# An antibody Fv against a bacterial DUF7674 domain

The binder covers a largely helical surface of a bacterial DUF7674 domain-containing protein, where charged and hydrophobic side chains lie beside a proline-rich loop.

Target sequence: MYSYLGIVNDLLREFPEIIKNYEKEIAWIKDTFQSRETEGQTIYFDRCFCDYIGHLLVNECQDNIKIKKVFTFLENMAVSEDQEVKNLLQVTVLEYLRSWYLLQNKSEKFMLPETRKIFDCVKSYLPEPLQDAIPYFPT

Starting Fv: VH: EVQLQQSGPVLVKPGASVKISCKASGYDFTKSRMHWVRQSNGKSLEWIGRILAQINYTSYKHNFKDKASLTVDKSSSTAYMELHSLTSEDSAVYYCARWPFDYWGQGTTLTVSS VL: QAVVTQESALTTSPGETVTLTCRSSTGAVSLRYHANWVQEKPDHLFTGLIAGISRRVPGVPARFSGSLIGDKAALTITGAQTEDEAIYFCALRSFRIWVFGGGTKLTVL

Computed backbone of the complex, before any changes:
Amino acid sequence: MYSYLGIVNDLLREFPEIIKNYEKEIAWIKDTFQSRETEGQTIYFDRCFCDYIGHLLVNECQDNIKIKKVFTFLENMAVSEDQEVKNLLQVTVLEYLRSWYLLQNKSEKFMLPETRKIFDCVKSYLPEPLQDAIPYFPT
Amino acid sequence: EVQLQQSGPVLVKPGASVKISCKASGYDFTKSRMHWVRQSNGKSLEWIGRILAQINYTSYKHNFKDKASLTVDKSSSTAYMELHSLTSEDSAVYYCARWPFDYWGQGTTLTVSS
Amino acid sequence: QAVVTQESALTTSPGETVTLTCRSSTGAVSLRYHANWVQEKPDHLFTGLIAGISRRVPGVPARFSGSLIGDKAALTITGAQTEDEAIYFCALRSFRIWVFGGGTKLTVL
Repeated sequence: MYSYLGIVNDLLREFPEIIKNYEKEIAWIKDTFQSRETEGQTIYFDRCFCDYIGHLLVNECQDNIKIKKVFTFLENMAVSEDQEVKNLLQVTVLEYLRSWYLLQNKSEKFMLPETRKIFDCVKSYLPEPLQDAIPYFPT
Repeated sequence: EVQLQQSGPVLVKPGASVKISCKASGYDFTKSRMHWVRQSNGKSLEWIGRILAQINYTSYKHNFKDKASLTVDKSSSTAYMELHSLTSEDSAVYYCARWPFDYWGQGTTLTVSS
Repeated sequence: QAVVTQESALTTSPGETVTLTCRSSTGAVSLRYHANWVQEKPDHLFTGLIAGISRRVPGVPARFSGSLIGDKAALTITGAQTEDEAIYFCALRSFRIWVFGGGTKLTVL
């Protein structure tokens, strides 16, 4: 099962393409916040993984296999006995999906049961998306 | 009508701790995020952190992680910020503001003086 | 150590259009970043104007609009009124924290 200390390694094992696509941005974030922000889990999930997920969802020609693989990974986070893993899922990925009408609409059908329970919690304190524009995804 | 009512002004000596309250009314407190911000004499606003009341999840600006502790009391719809190891540099007006910064408390003036 | 930069002061006249800008030292403001605008009137009266770059807070007059202009977030007041004289702060979400600008003092003759 996933643990908070190991979750970034698990992410990069399942989705090695993430670091390659965002290598420059990650290096810049680490350089800019190195002395003040040392929690790598939130960097990788809030920036790298969210951008990856958003890109897959916006491009409807993308392979549903990749999208299902993402939501299987999220479900494995949602069932973790480590509460910090569930908190990470909630406050990074699921808040991101809730914040954009387009992302919410494209993602809900892929949510597995435990992920959906946490997403319903997010909806209770973010009752509607605040952002109408399509997210920007660097190439 | 949404209202955020903060506790009154505080005068303390260096090294003290203080707890500032923010009582919310006019909306469902458990379905909200509460932010804390301070305004120093230079007119600058400084974000301190936020608390997600439903699960007590906190996030802090890095320089406030050891200075501030955010809590909530759901039964009284009240958010709290405790400030530790105060110095004169912590003298400011402190605000609570709900997401998305639409409603703010009236401010709590903190004076740290020897 | 992100810095958010705003004009320190702007002067306009009733009926004119004025644009306030907000730039991050950590890079271009984009749709990935949240940008909020807050108004401070005398006696520390703070109210929200704009959330998420362009969404007007309910009850805010239609003359206030938010946008992206180039690499900056912008607040535009179309047809400024004398009661719009205030200090305007932008707040940018940088990573998982919020950083406020220094504020723009808007004077309306």

Structures and outcomes here are computed rather than measured, so every effect on binding is a prediction. Binder residues carry H: (heavy) or L: (light), and unprefixed residues belong to the target. Numbering is sequential along each chain. Each design modifies the current lead, initially the starting Fv, and is compared with it.

## CDR-H2 and the light-chain loops

Q: What does H:Y57S/L:Y33E/L:S94I do to the starting Fv?

A: It is predicted to destabilize the complex severely. H:Tyr57 in CDR-H2 lies against Asn87 and Val91, whereas L:Tyr33 in CDR-L1 only grazes Arg47 and L:Ser94 in CDR-L3 grazes Phe33. The variant has no reliable pose. Losing the H:Tyr57 ring is a plausible cause, but three substitutions share the result.

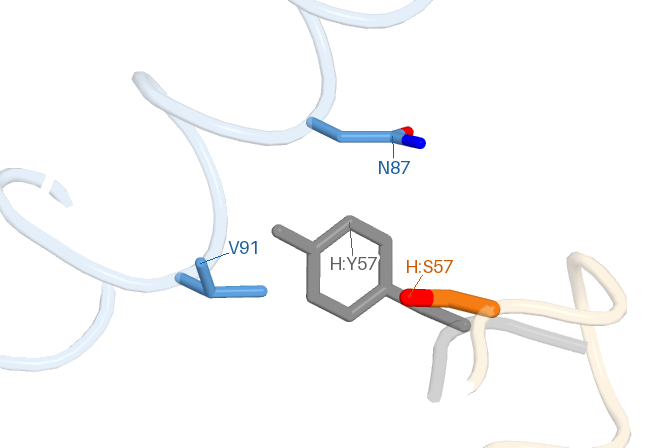
H:Y57S near Asn87 and Val91, with the old side chain gray, the new one orange and target residues blue. Here and below, any dashes link polar atoms that lie close in one sampled model; some don't hold up in repeat predictions, and the text doesn't count them.

Q: How does H:R50Y/H:L52P, within CDR-H2, fare?

A: Strong destabilization is predicted. In the lead, H:Leu52 rests on Tyr125 and H:Arg50 just reaches Glu95. The variant cannot be placed confidently. Proline may distort the loop, while tyrosine removes a positive charge near an acid.

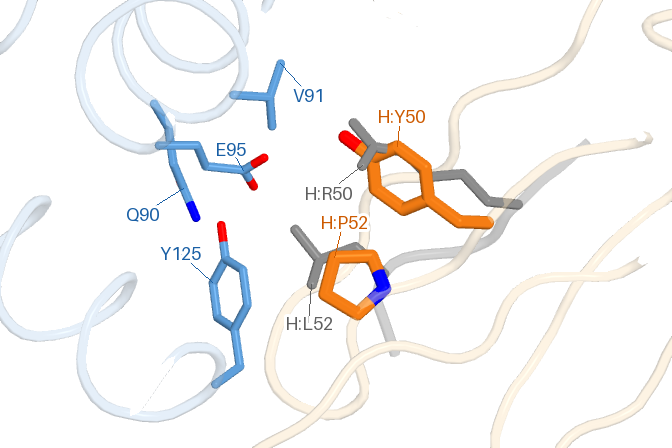
H:R50Y/H:L52P with Val91, Glu95 and Tyr125.

Q: What follows from H:Q54I/L:S30T/L:I53T?

A: This design is predicted to stabilize the complex and becomes the current lead. H:Ile54 gives up the glutamine's hydrogen bond to Ser124, keeps Cys121 and adds Tyr125, a pair suited to a nonpolar side chain. L:Thr30 in CDR-L1 gains contact with Tyr136, while position L:53 in CDR-L2 makes no steady contact either way. Elsewhere, L:Phe95 gains Trp28, but H:Trp99 leaves Leu130 and L:Arg55 loses bonds to Pro129 and Asp132. The added packing may outweigh these losses, though no substitution is isolated.

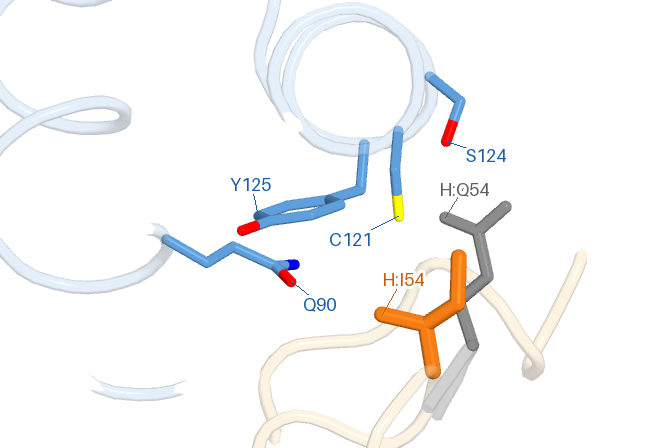
H:Q54I beside Cys121, Ser124 and Tyr125.

Q: What is the effect of H:I55V/L:Y33W/L:R55Q?

A: The complex is predicted to be far less stable, and no dependable pose emerges. In the lead, H:Ile55 brushes Asn87, Gln90 and Val91, L:Tyr33 hydrogen-bonds to Arg47, and L:Arg55 in CDR-L2 touches Leu130 and bonds to the Glu128 backbone. Glutamine's shorter, neutral side chain may suit that acidic loop poorly, but the other substitutions could also contribute.

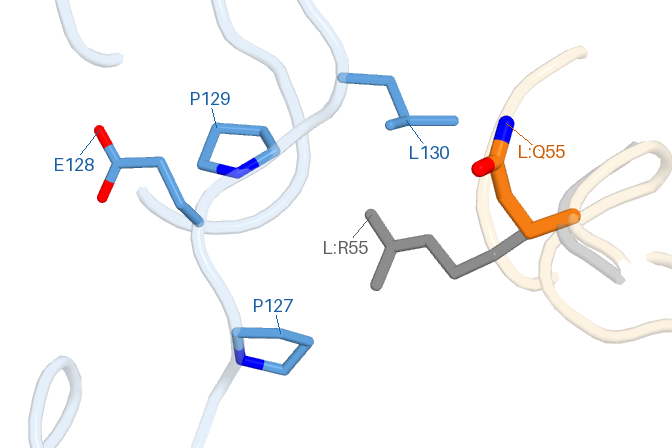
L:R55Q laid onto the earlier design's pose, near Glu128, Pro129 and Leu130.

Q: What about L:Y33D alone?

A: It is predicted to stabilize the complex and is carried forward. The tyrosine's hydrogen bond to Arg47 disappears, and L:Asp33 makes no steady target contact, so the contacts do not explain the gain. The result also cautions against blaming the similar L:Y33E for its design's outcome.

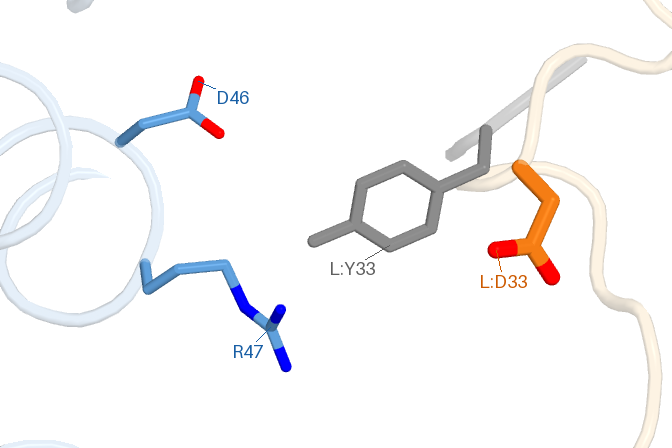
L:Y33D near Asp46 and Arg47.

Q: How does H:L52Y/H:Y57W/L:L31R compare?

A: It is predicted to destabilize the complex greatly. H:Trp57 keeps Asn87 and Val91 and adds a hydrogen bond to Glu84, but H:Tyr52 touches Val91 instead of Tyr125. In CDR-L1, L:Arg31 loses the leucine's packing on Trp100 and Gln131. L:Arg32 also leaves Tyr96, and L:Arg55 leaves Leu130. The new bond apparently cannot offset so much lost packing.

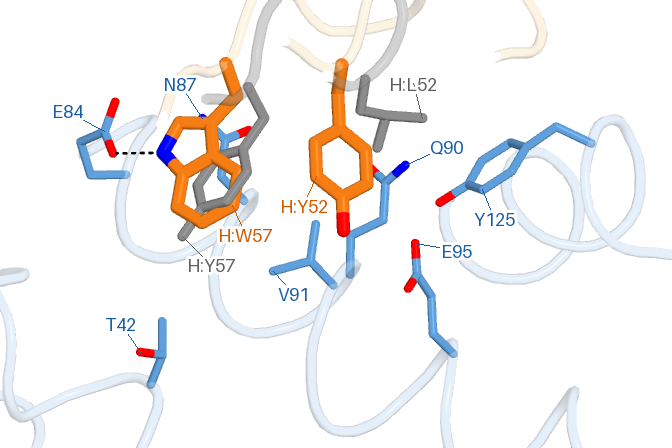
H:L52Y/H:Y57W with Glu84, Asn87, Val91 and Tyr125.

## CDR-L1 and CDR-L3 around Asp46

Q: What happens with L:R96L in CDR-L3?

A: Predicted stability is essentially unchanged, and the lead stays. L:Arg96 packs on Thr42 and Ile43, forms a salt bridge with Asp46 and bonds to the Val91 backbone. Leucine keeps only Thr42. H:Arg33 also loses its bridge to Glu95, while H:Trp99 gains Pro127. L:Arg93 pairs with Asp46 too, which may explain the tolerance.

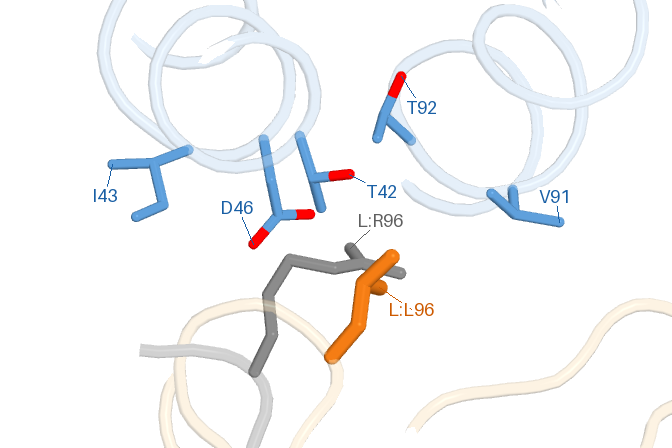
L:R96L among Thr42, Ile43, Asp46 and Val91.

Q: Where does H:Y57R/L:R32K/L:F95A leave the complex?

A: It is predicted to be heavily destabilized, with no trustworthy pose. In the lead, L:Arg32 bridges to Asp51, bonds to the Asp46 backbone and lies on Tyr96. Lysine retains the charge but lacks arginine's flat, multiply bonding tip. The design also removes the L:Phe95 ring from Trp28, Ile43 and Arg47, and the H:Tyr57 ring from Asn87 and Val91. Any of these could matter.

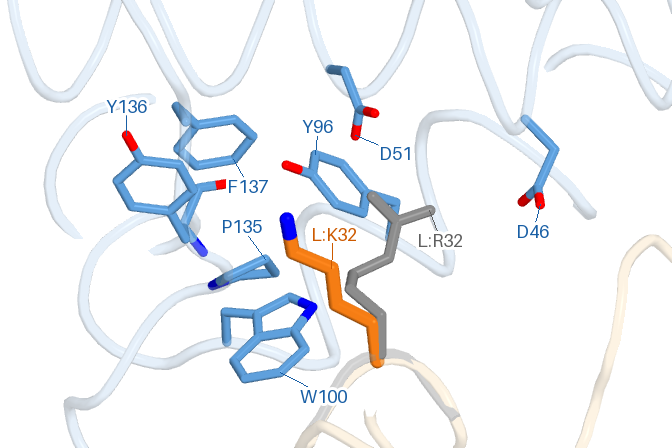
L:R32K laid onto the earlier design's pose, near Asp46, Asp51 and Tyr96.

Q: What comes of the neighboring pair L:L31H/L:R32L?

A: The prediction is a large destabilization. L:His31 loses Trp100 and Gln131, and L:Leu32 touches Trp100 in place of Asp46, Asp51 and Tyr96. The pose shifts, and L:Arg93 loses its bridge to Asp46. Leucine cannot replace arginine's polar bonds, which may help position the binder.

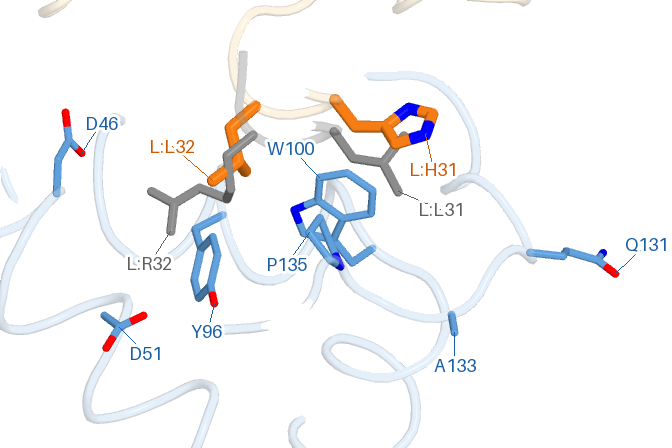
L:L31H/L:R32L with Asp51, Tyr96, Trp100 and Gln131.

Q: And L:R32I/L:F95Y?

A: This pair is predicted to destabilize the complex sharply. L:Tyr95 preserves the phenylalanine's contacts, but L:Ile32 drops the arginine's and merely skims Arg47 and Tyr136. The H:Arg33 bridge to Glu95 also disappears. Position L:32 is the likelier cause, although it is not tested alone.

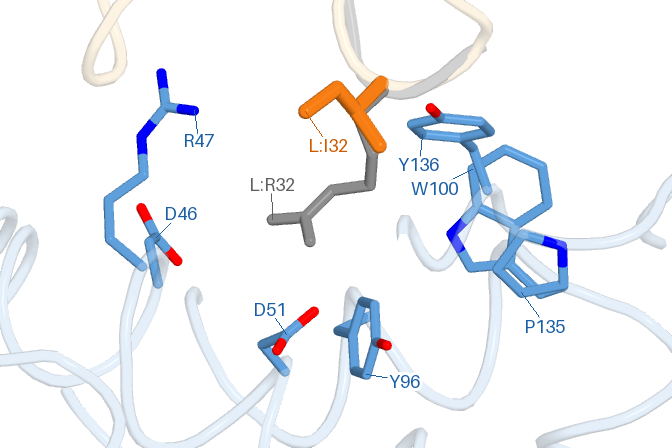
L:R32I near Asp46, Arg47, Asp51 and Tyr136.

Q: What does L:L31P/L:F95H do?

A: It is predicted to stabilize the complex and takes over as the current lead. L:Pro31 exchanges packing on Trp100 and Gln131 for contact with Ala133 and a backbone hydrogen bond to Gln131. L:His95 retains Trp28, Ile43 and Arg47 and adds a hydrogen bond to Glu25, as a polar ring can. L:Arg55 gains salt bridges to Glu128 and Asp132. Proline may also steady CDR-L1, but the two substitutions' shares are unknown.

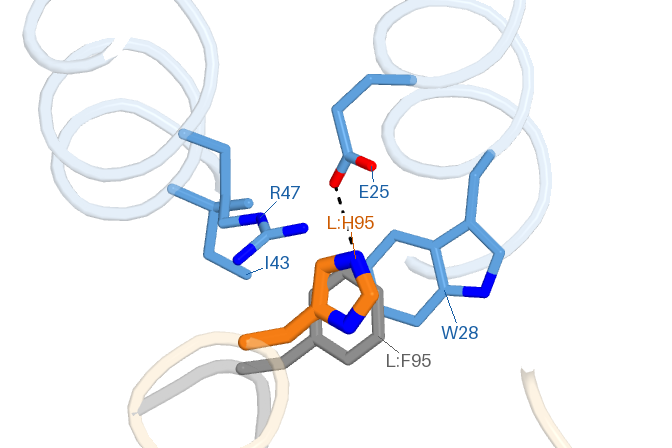
L:F95H with Glu25, Trp28, Ile43 and Arg47.

Q: How does H:Y57N/L:R32Y turn out?

A: A steep loss of stability is predicted. H:Asn57 hardly reaches Asn87 and Val91. L:Tyr32 packs on Tyr136 and bonds to its backbone, abandoning Asp46, Asp51, Tyr96 and Trp100. The L:Pro31 bond to Gln131 goes, as does packing by H:Arg33 on Tyr125 and H:Trp99 on Leu130. Both substitutions probably cost something.

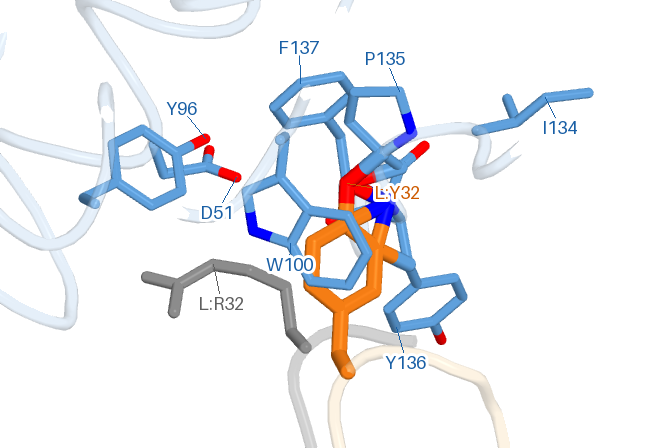
L:R32Y among Asp51, Tyr96, Trp100 and Tyr136.

## Around Tyr125 and the adjoining loop

Q: What results from H:K31W/H:L52V/L:T30L?

A: The design is predicted to destabilize the complex severely, and its placement is uncertain. In the lead, H:Lys31 in CDR-H1 lies along Ser124 and Tyr125, H:Leu52 meets Tyr125, and L:Thr30 touches Tyr136. Tryptophan and leucine may crowd their sites, or valine may fall short, but there are no reliable contacts to decide.

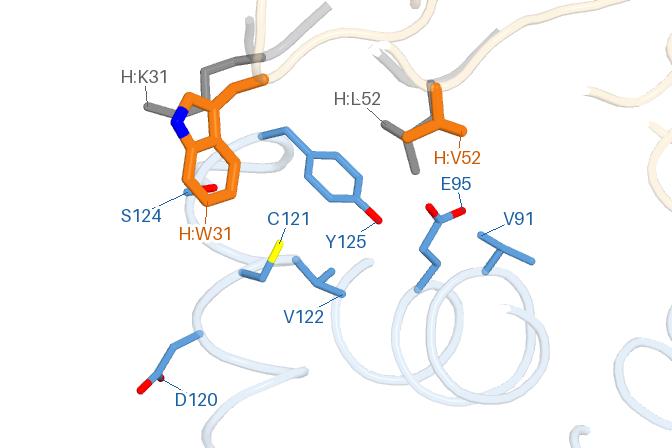
H:K31W/H:L52V laid onto the earlier design's pose, near Ser124 and Tyr125.

Q: What is expected of H:R50K/H:L52S/L:T30D?

A: The complex is predicted to be much less stable. H:Lys50 only grazes Glu95, much like the arginine, and L:Asp30 keeps Tyr136. H:Ser52, however, scarcely reaches Tyr125, and L:Arg32 loses Tyr96. Together with the proline, tyrosine and valine designs, this suggests that leucine's size and shape suit H:52, though none isolates it.

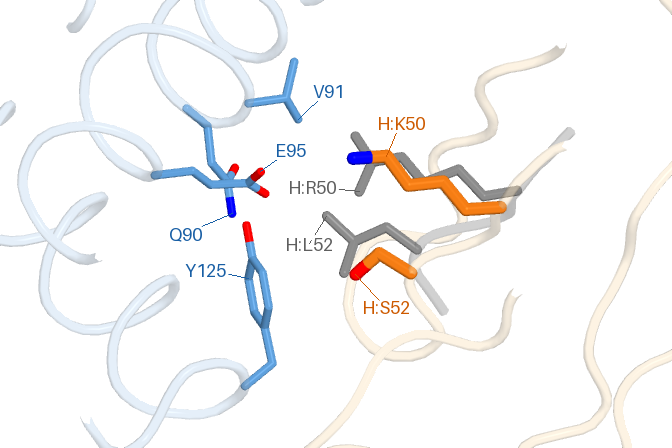
H:R50K/H:L52S with Val91, Glu95 and Tyr125.

Q: How does H:A53P/L:S54T, in CDR-H2 and CDR-L2, perform?

A: It is predicted neither to stabilize nor to destabilize the complex appreciably, so the lead stays. Neither position makes steady target contact before or after. H:Pro100 gains Leu130 while H:Lys31 loses Tyr125, perhaps an even trade.

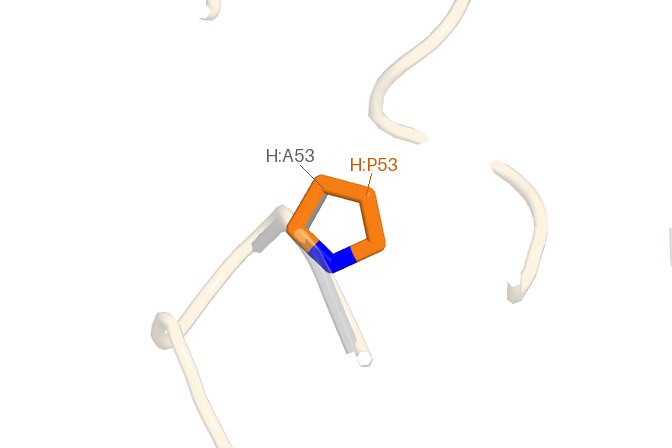
H:A53P, with no target residue close enough to be drawn.

## What this surface asks of a binder

The best design carries H:Q54I/L:S30T/L:L31P/L:Y33D/L:I53T/L:F95H and is predicted to form a far more stable complex than the starting Fv.

Its sequence: VH: EVQLQQSGPVLVKPGASVKISCKASGYDFTKSRMHWVRQSNGKSLEWIGRILAIINYTSYKHNFKDKASLTVDKSSSTAYMELHSLTSEDSAVYYCARWPFDYWGQGTTLTVSS VL: QAVVTQESALTTSPGETVTLTCRSSTGAVTPRDHANWVQEKPDHLFTGLIAGTSRRVPGVPARFSGSLIGDKAALTITGAQTEDEAIYFCALRSHRIWVFGGGTKLTVL

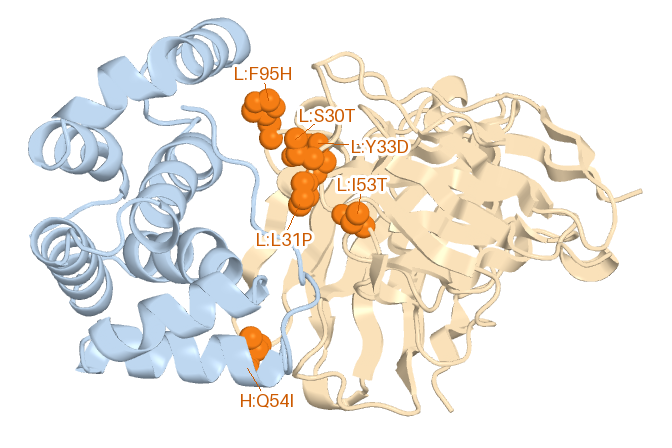
The whole final complex, with the target pale blue, the binder pale orange and side chains differing from the start as orange spheres.

On the heavy chain, the predictions favor aliphatic H:Leu52 and H:Ile54 against Tyr125, and the H:Tyr57 ring over Asn87 and Val91. H:Arg33 pairs with Glu95, and H:Trp99 covers Leu130, though neither is varied.

On the light chain, they favor L:Arg32, which combines a bridge to Asp51 with packing on Tyr96 and Trp100, and a polar ring, L:His95, between Glu25 and Trp28. L:Thr30, L:Pro31 and positively charged L:Arg55 engage the loop from Glu128 to Tyr136. Aspartate is preferred to tyrosine at L:33 despite making no steady contact, while L:96 tolerates leucine.

The predictions argue against replacing L:Arg32, H:Leu52 or H:Tyr57. Every design that does so fares much worse, although each also carries other substitutions.